# Editing an antibody Fv against a cyanobacterial 2Fe-2S ferredoxin

The target is a 2Fe-2S ferredoxin from Cyanobacteriota: MPEIEGDRTNSDPQPPCILVCQYQSCLRNGAAEVLEAFEAAAVPGITVQASGCQGQCSIGPTVRITPEEIWYCRVKPTDVQLIVEQHLQGGKPVDALLNPRIHVRFYY

The starting Fv, numbered sequentially along each chain: VH: QVQLKQSGPGLVQPSQSLSITCTVSGFSLTSSHVHWVRQSPGKGLEWLGVIDHDGSTEYNTPFTSRLSINKDNSKSQVFFKMNSLQSNDTAIYYCARLGQDYHDSNDYWGQGTLVTVSA VL: DILLTQSPVILSVSPGERVSFSCRASQSVYKVLHWYQQRTNGSPRLLIKYASKLVDGIPSRFSGSGSGTDFTLSINSVESEDIADYYCQQMKGDSNTFGAGTKLELK

This is the structural model for those sequences.
Amino acid sequence: MPEIEGDRTNSDPQPPCILVCQYQSCLRNGAAEVLEAFEAAAVPGITVQASGCQGQCSIGPTVRITPEEIWYCRVKPTDVQLIVEQHLQGGKPVDALLNPRIHVRFYY
Amino acid sequence: QVQLKQSGPGLVQPSQSLSITCTVSGFSLTSSHVHWVRQSPGKGLEWLGVIDHDGSTEYNTPFTSRLSINKDNSKSQVFFKMNSLQSNDTAIYYCARLGQDYHDSNDYWGQGTLVTVSA
Amino acid sequence: DILLTQSPVILSVSPGERVSFSCRASQSVYKVLHWYQQRTNGSPRLLIKYASKLVDGIPSRFSGSGSGTDFTLSINSVESEDIADYYCQQMKGDSNTFGAGTKLELK
Repeated sequence: MPEIEGDRTNSDPQPPCILVCQYQSCLRNGAAEVLEAFEAAAVPGITVQASGCQGQCSIGPTVRITPEEIWYCRVKPTDVQLIVEQHLQGGKPVDALLNPRIHVRFYY
Repeated sequence: QVQLKQSGPGLVQPSQSLSITCTVSGFSLTSSHVHWVRQSPGKGLEWLGVIDHDGSTEYNTPFTSRLSINKDNSKSQVFFKMNSLQSNDTAIYYCARLGQDYHDSNDYWGQGTLVTVSA
Repeated sequence: DILLTQSPVILSVSPGERVSFSCRASQSVYKVLHWYQQRTNGSPRLLIKYASKLVDGIPSRFSGSGSGTDFTLSINSVESEDIADYYCQQMKGDSNTFGAGTKLELK
């Protein structure tokens, strides 16, 4: 049996996850360093995973927060601390990094 | 099911061109990347290049001057062309979906095309 | 190009033994390293992607670990169907590269 962290109360919905695209165009723009920076931040209760292409390669690196479904674009390693502090610990997505193809038009 | 079928084996004279057609089924070329890999006894597995879902291409550095990959999405076909073949290009050539596309799925490989370049 | 060095060249084991395959990269590939199995006369088959993610349909006796330059594929208890060549592949660099492979054989 896989080991499950015992302080999590929500086992039916997907556990929180940071997906960092590791496909070629995202890697060309620093996605490996972005993934490493999220792993180093070690946010409690949130896993970090590499993903394949998520269809947003032209504005990569793509970072997707699940199950909340917040999609960030053009994420640099230097953006990771802001995402961790403001969004993942503080609860407020980082508006400047939101993927405009996914988010902006539905909040007017 | 997902399937990649390649055009058959070939005997190629030195300095001539190789053309292989990879016909796919069970998935769309607009949502997948198709890679080309060859395998030879002397050099093992070599990645040759890729055509992405949006039609952009990337080629392994030694092949950039002589390799061309194109596709026709409506016909579900990927076209591999390599010029100026020499005897050390003798290999089995594969087209493959390597599992880094939208679906994040398993890999699927063509059956391989044995290409022999006569000495 | 990023060179991948696989060791050993041949692993000879008895059924039921644990076995490990090593892949070392000449520079960091972070976790962008994949493992393939190839049986005689077969096409390669992906086992592990991104260093440690087991591919759907691959038996749980397979596992992968590592990051940066040093990577390991493990088979917890070798079965006869595991007799094959095993390759690592990096996809971090400008050109993707494969290791030369490790042959697994039964004693």

All structures and binding changes here are computed predictions for each variant, not measurements.

## Design 1: H:D101S

H:D101, in CDR-H3, only grazes the target's C53 (H: and L: mark the binder's heavy and light chains; target residues have no prefix). With H:D101S in place, the binder is predicted to underperform the current lead, the starting Fv. No reliable pose emerges. So light a contact explains little, but the aspartate may help shape the loop.

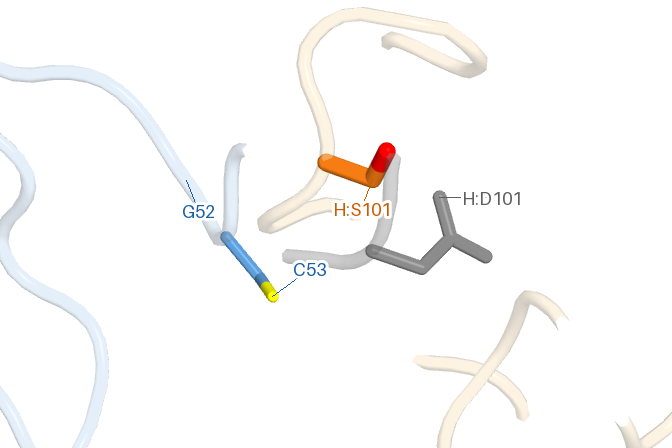
H:D101S overlaid on the earlier pose near G52 and C53, with the old side chain gray, the new one orange and target residues blue. Here and below, any dashes link polar atoms that lie close in one sampled model; the text follows the consensus of the predictions, so the two can differ.

## Design 2: H:Y102N

Next along CDR-H3, H:Y102 rests against C53, Q54 and G55. Taken alone, the H:Y102N variant is predicted to bind less tightly than the current lead. Its placement is uncertain. Asparagine is short and polar, and probably covers too little of this target loop.

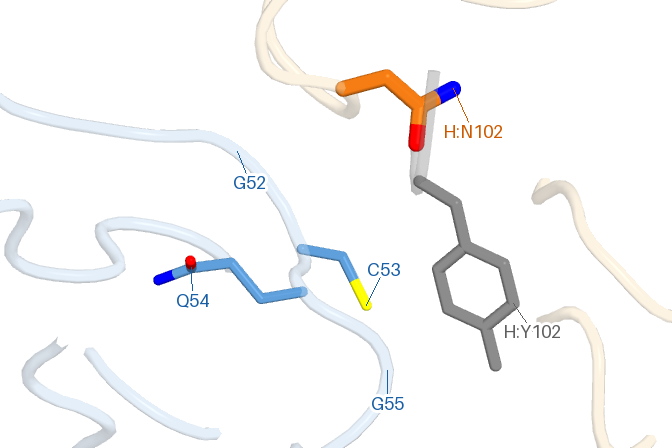
H:Y102N overlaid on the earlier pose, with G52, C53, Q54 and G55.

## Design 3: L:K53Q

L:K53, in CDR-L2, has no stable contact with the target. L:K53Q is expected to raise affinity, and this design becomes the current lead. The glutamine hydrogen-bonds to the backbone of A50. Its neutral amide, able to donate and accept hydrogen bonds, plausibly suits this target strand better than a flexible, charged lysine.

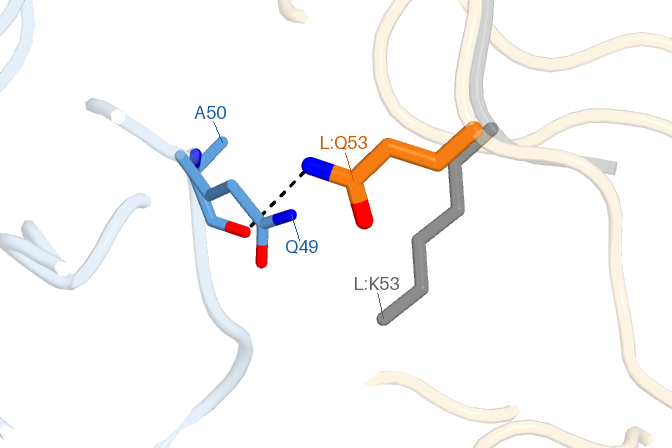
L:K53Q beside Q49 and A50.

## Design 4: H:H103F

H:H103, in CDR-H3, makes no lasting target contact. With H:H103F in place, the binder is predicted to fall short of the current lead. Phenylalanine finds no partner either. H:Y102 gains W71 but loses G55, and L:K92 lets go of L27 and A32, so the cost may come from shifts elsewhere in the interface.

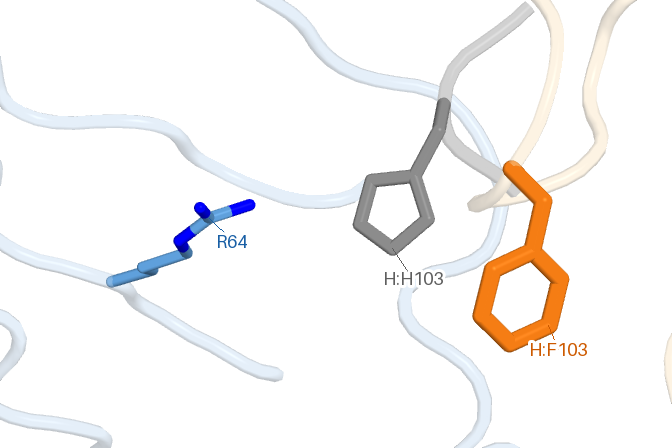
H:H103F with the target's R64.

## Design 5: H:H33F and H:Q100V

H:H33, in CDR-H1, lies against Y23 and C53. H:Q100, in CDR-H3, also leans on Y23 and shares a backbone hydrogen bond with C53. The double variant is predicted to bind far less tightly than the current lead, and has no dependable pose. Both edits strip polar groups from around Y23, but their effects cannot be separated.

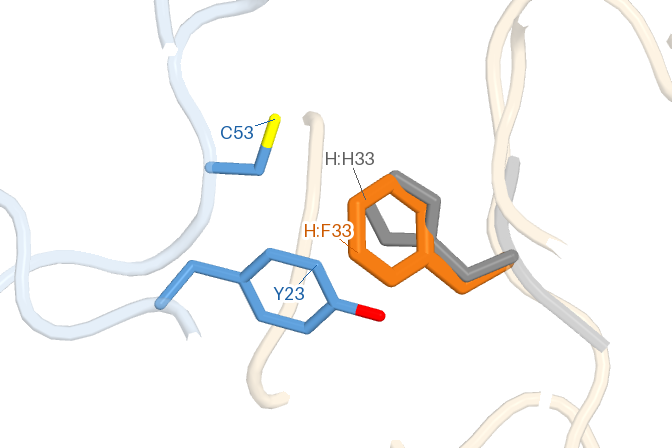
H:H33F overlaid on the earlier pose, with Y23 and C53.

## Design 6: H:H53W

H:H53, in CDR-H2, brushes C53 and G55. H:H53W is expected to lower affinity for the target. Tryptophan makes no persistent contact, and H:Y102 loses G55. The larger ring may unsettle nearby packing while adding none of its own.

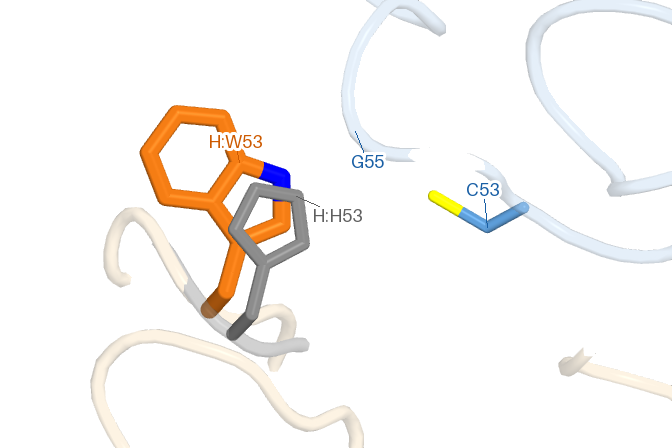
H:H53W near C53 and G55.

## Design 7: H:D101Q and L:N96T

H:D101 skims C53, and L:N96, in CDR-L3, skims Q24. With both edits in place, the binder is predicted to underperform the current lead by a wide margin. It cannot be placed reliably. Either edit could be responsible, though the result is consistent with the structural role suggested for H:D101 in design 1.

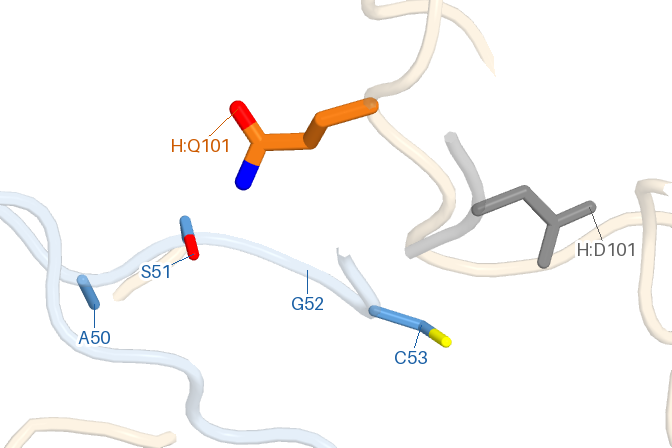
H:D101Q overlaid on the earlier pose, with A50, S51, G52 and C53.

## Design 8: L:V32Q and L:Q53I

L:V32, in CDR-L1, nestles against Q22 and L27, while L:Q53 bonds to the A50 backbone. This variant is predicted to bind much more weakly than the current lead, with no clear pose. Glutamine brings polarity to a leucine contact, and isoleucine has no side-chain group for hydrogen bonding. Either mismatch could matter.

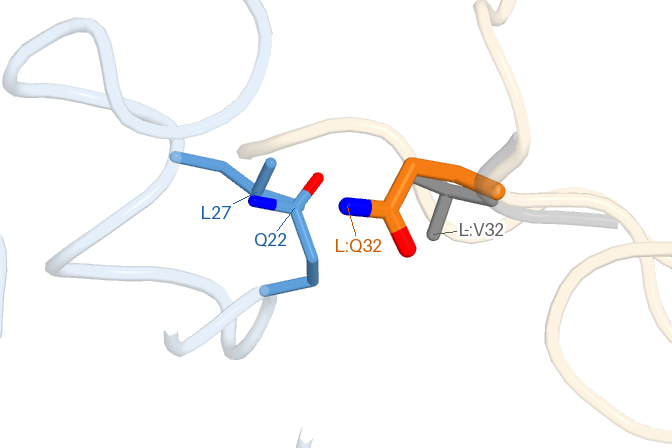
L:V32Q overlaid on the earlier pose, with Q22 and L27.

## Design 9: H:D52F

H:D52, in CDR-H2, sits against Y23 and hydrogen-bonds to it. H:D52F is expected to lower affinity sharply. The model no longer settles on a pose. Phenylalanine cannot supply that bond, and its ring probably crowds the tyrosine.

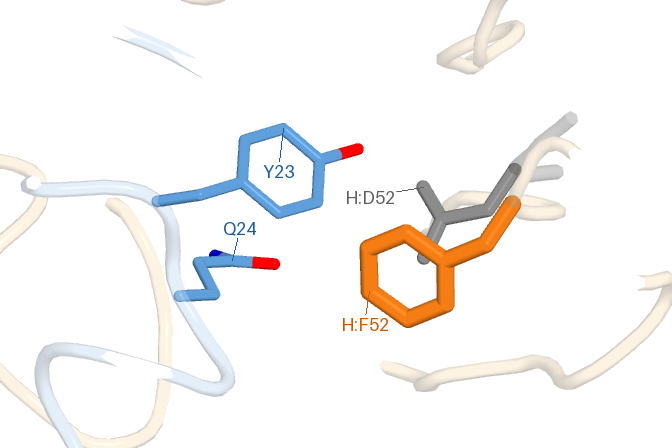
H:D52F with Y23 and Q24.

## Design 10: H:E58D and L:Y50E

H:E58, in CDR-H2, forms a salt bridge with R28. L:Y50, in CDR-L2, covers Q22, A50 and S51 and bonds to the S51 backbone. With both edits in place, the binder is predicted to fall far below the current lead, and its position is unresolved. Aspartate may be too short for R28, or glutamate a poor replacement for a flat ring, or both.

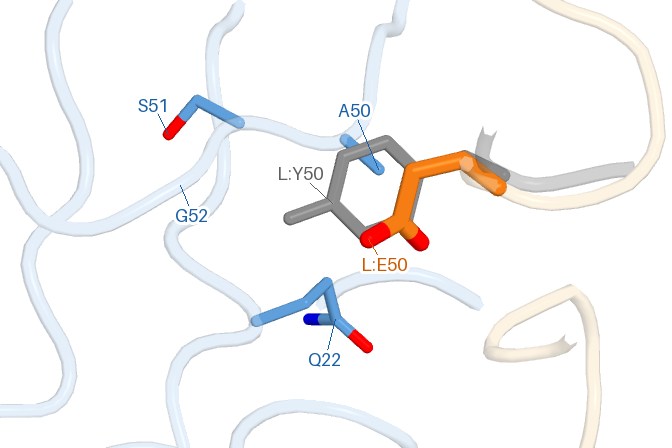
L:Y50E with Q22, A50, S51 and G52.

## Design 11: H:H35Y and L:Y30P

H:H35, in CDR-H1, lightly touches Y23. L:Y30, in CDR-L1, lies along the helical residues A32, E33 and E36, hydrogen-bonding to E33. The variant is predicted to bind far less tightly than the current lead and yields no trustworthy pose. Proline removes a hydrogen-bond donor and constrains the loop, while tyrosine adds bulk near Y23. Neither is isolated here.

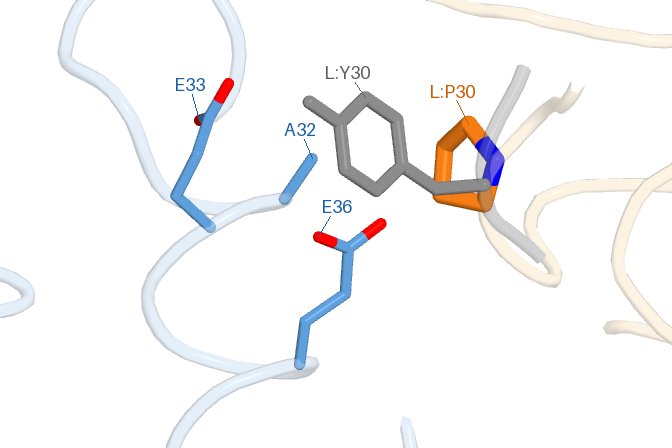
L:Y30P with A32, E33 and E36.

## Design 12: L:Y50H

L:Y50 spans Q22, A50 and S51, with a hydrogen bond to the S51 backbone. L:Y50H is expected to leave affinity about intact, and the current lead stays. Histidine keeps only the A50 contact, while H:D52 loses its packing against Y23 and L:K92 loses A32. The thinner contacts do not explain the even result, though a smaller ring may suffice here.

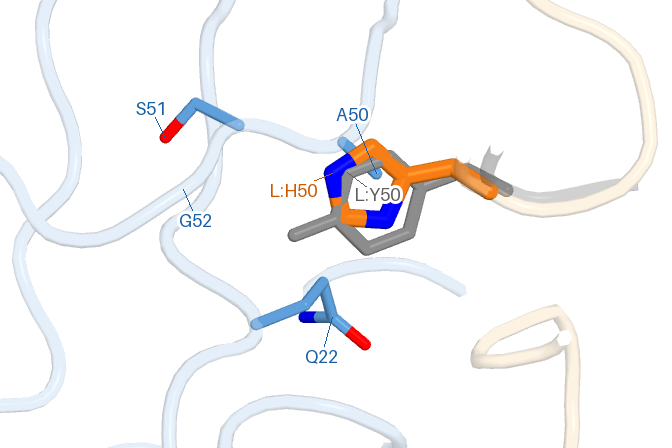
L:Y50H with Q22, A50, S51 and G52.

## Design 13: H:H33Y

H:H33 is tucked against Y23 and C53. With H:H33Y in place, the binder is predicted to trail the current lead badly. No convincing pose remains. Together with the phenylalanine in design 5, this suggests that a six-membered ring fits poorly where the compact imidazole sits.

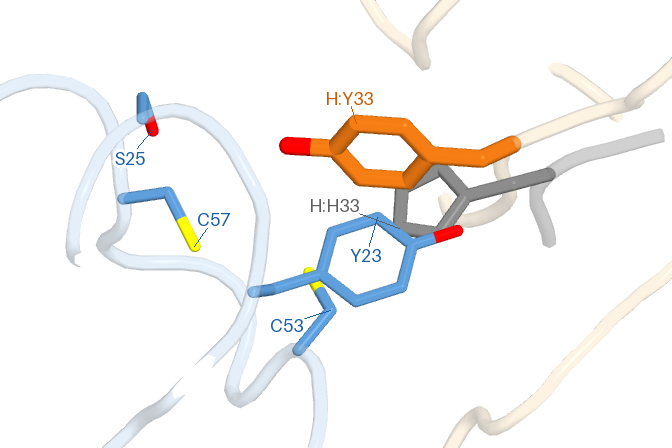
H:H33Y with Y23, S25, C53 and C57.

## Design 14: H:H35K

H:H35 has only a glancing contact with Y23. Taken alone, the H:H35K variant is predicted to bind less tightly than the current lead, and its pose is uncertain. This position usually faces the junction of the two variable domains, where lysine's charge, or the bulk of design 11's tyrosine, could be disruptive.

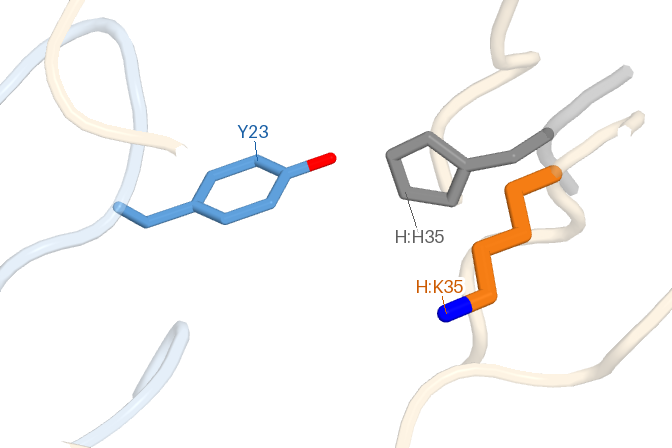
H:H35K near Y23.

## Design 15: L:K92Y

L:K92, in CDR-L3, contacts L27 and A32. L:K92Y is expected to raise affinity and is carried forward into the current lead. Tyrosine keeps L27 but not A32, and L:Q53 now also rests on Q49. An aromatic face is probably a better partner for leucine than a charged, mobile side chain.

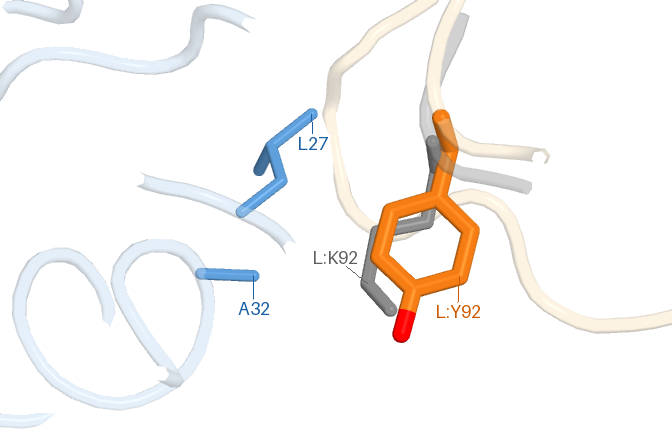
L:K92Y with L27 and A32.

## Design 16: H:S105E and L:Y30H

H:S105, in CDR-H3, has no regular target partner. L:Y30 lies on A32, E33 and E36 and bonds to E33. With both edits in place, the binder is predicted to outperform the current lead, and replaces it. L:H30 keeps A32 and hydrogen-bonds to E36 instead, while H:E105 makes no stable contact. Histidine may suit this acidic helix, but an indirect effect of the glutamate is also possible.

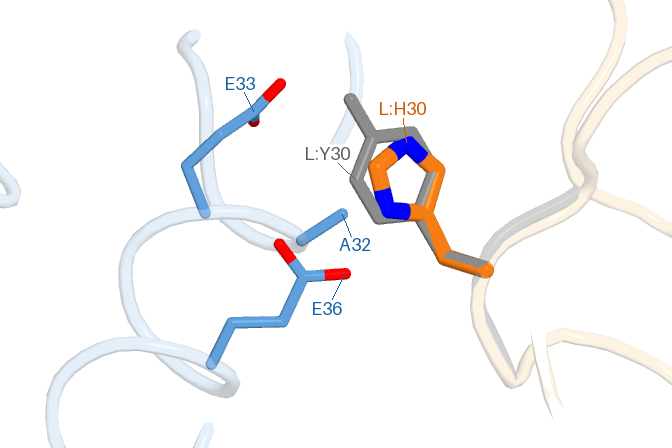
L:Y30H with A32, E33 and E36.

## Design 17: H:D52E and H:Y102K

H:D52 touches and hydrogen-bonds to Y23. In the current lead, H:Y102 shares a backbone hydrogen bond with C53 and lies against Q54, R64 and W71. The double variant is predicted to bind about as tightly, and is not carried forward. H:E52 preserves the Y23 interactions, and H:K102 retains C53 and Q54 but loses R64 and W71. Lysine's long chain may provide cover that asparagine could not, although the two edits could offset each other.

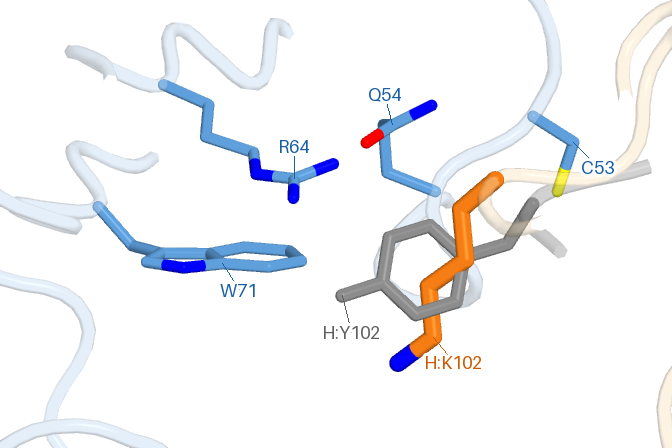
H:Y102K with C53, Q54, R64 and W71.

## Design 18: L:D94N

L:D94, in CDR-L3, does not consistently reach the target. L:D94N is expected to leave affinity essentially unchanged, so the current lead stands. Asparagine makes no stable contact either, suggesting that this charge matters little.

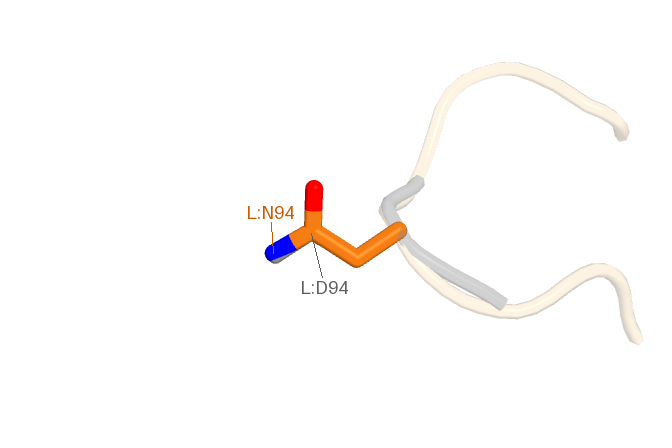
L:D94N, with no target residue close enough to draw.

## What this target wants from a binder

The best design is design 16, which carries L:K53Q, L:K92Y, H:S105E and L:Y30H. It has a confidently modelled interface and is predicted to bind far better than the starting Fv.

Its sequence: VH: QVQLKQSGPGLVQPSQSLSITCTVSGFSLTSSHVHWVRQSPGKGLEWLGVIDHDGSTEYNTPFTSRLSINKDNSKSQVFFKMNSLQSNDTAIYYCARLGQDYHDENDYWGQGTLVTVSA VL: DILLTQSPVILSVSPGERVSFSCRASQSVHKVLHWYQQRTNGSPRLLIKYASQLVDGIPSRFSGSGSGTDFTLSINSVESEDIADYYCQQMYGDSNTFGAGTKLELK

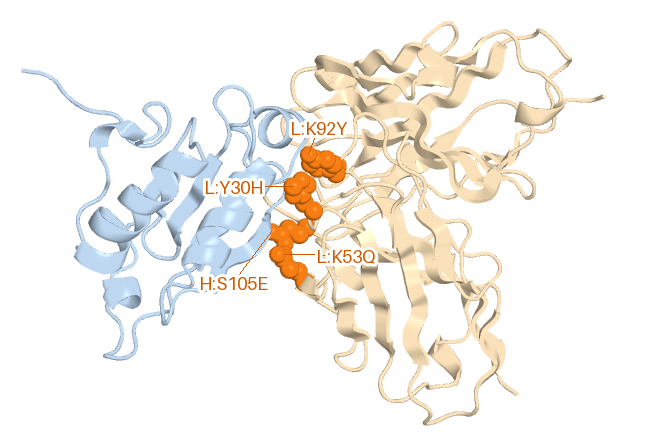
The final complex, with the target pale blue, the binder pale orange and side chains that differ from the start as orange spheres.

The heavy chain holds the target loops at Y23 and C53. Here the predictions favor a compact histidine at H:33 and a hydrogen-bonding acid at H:52. H:Q100 and H:Y102 bond to C53 through their backbones, and position H:102 seems to need a sizeable side chain, whether tyrosine or possibly lysine. H:E58 pairs with R28.

The light chain covers the helical surface and a strand. The predictions favor tyrosine at L:92 against L27, alongside the nonpolar L:V32, and a neutral amide at L:53 for the A50 backbone. A ring at L:50, tyrosine or histidine, suits the same strand. The acidic helix meets a hydrogen-bond donor at L:30 and a positive charge at L:31, where lysine pairs with E39. The preferences at L:30, L:32, H:58 and H:100 rest only on paired edits, and L:31 is never varied.

The predictions disfavor bigger rings at H:33, H:52 and H:53, phenylalanine at H:103, asparagine at H:102, and the replacements tried at H:H35 and H:D101. Those last two residues show that a side chain can have almost no target contact and still be worth keeping.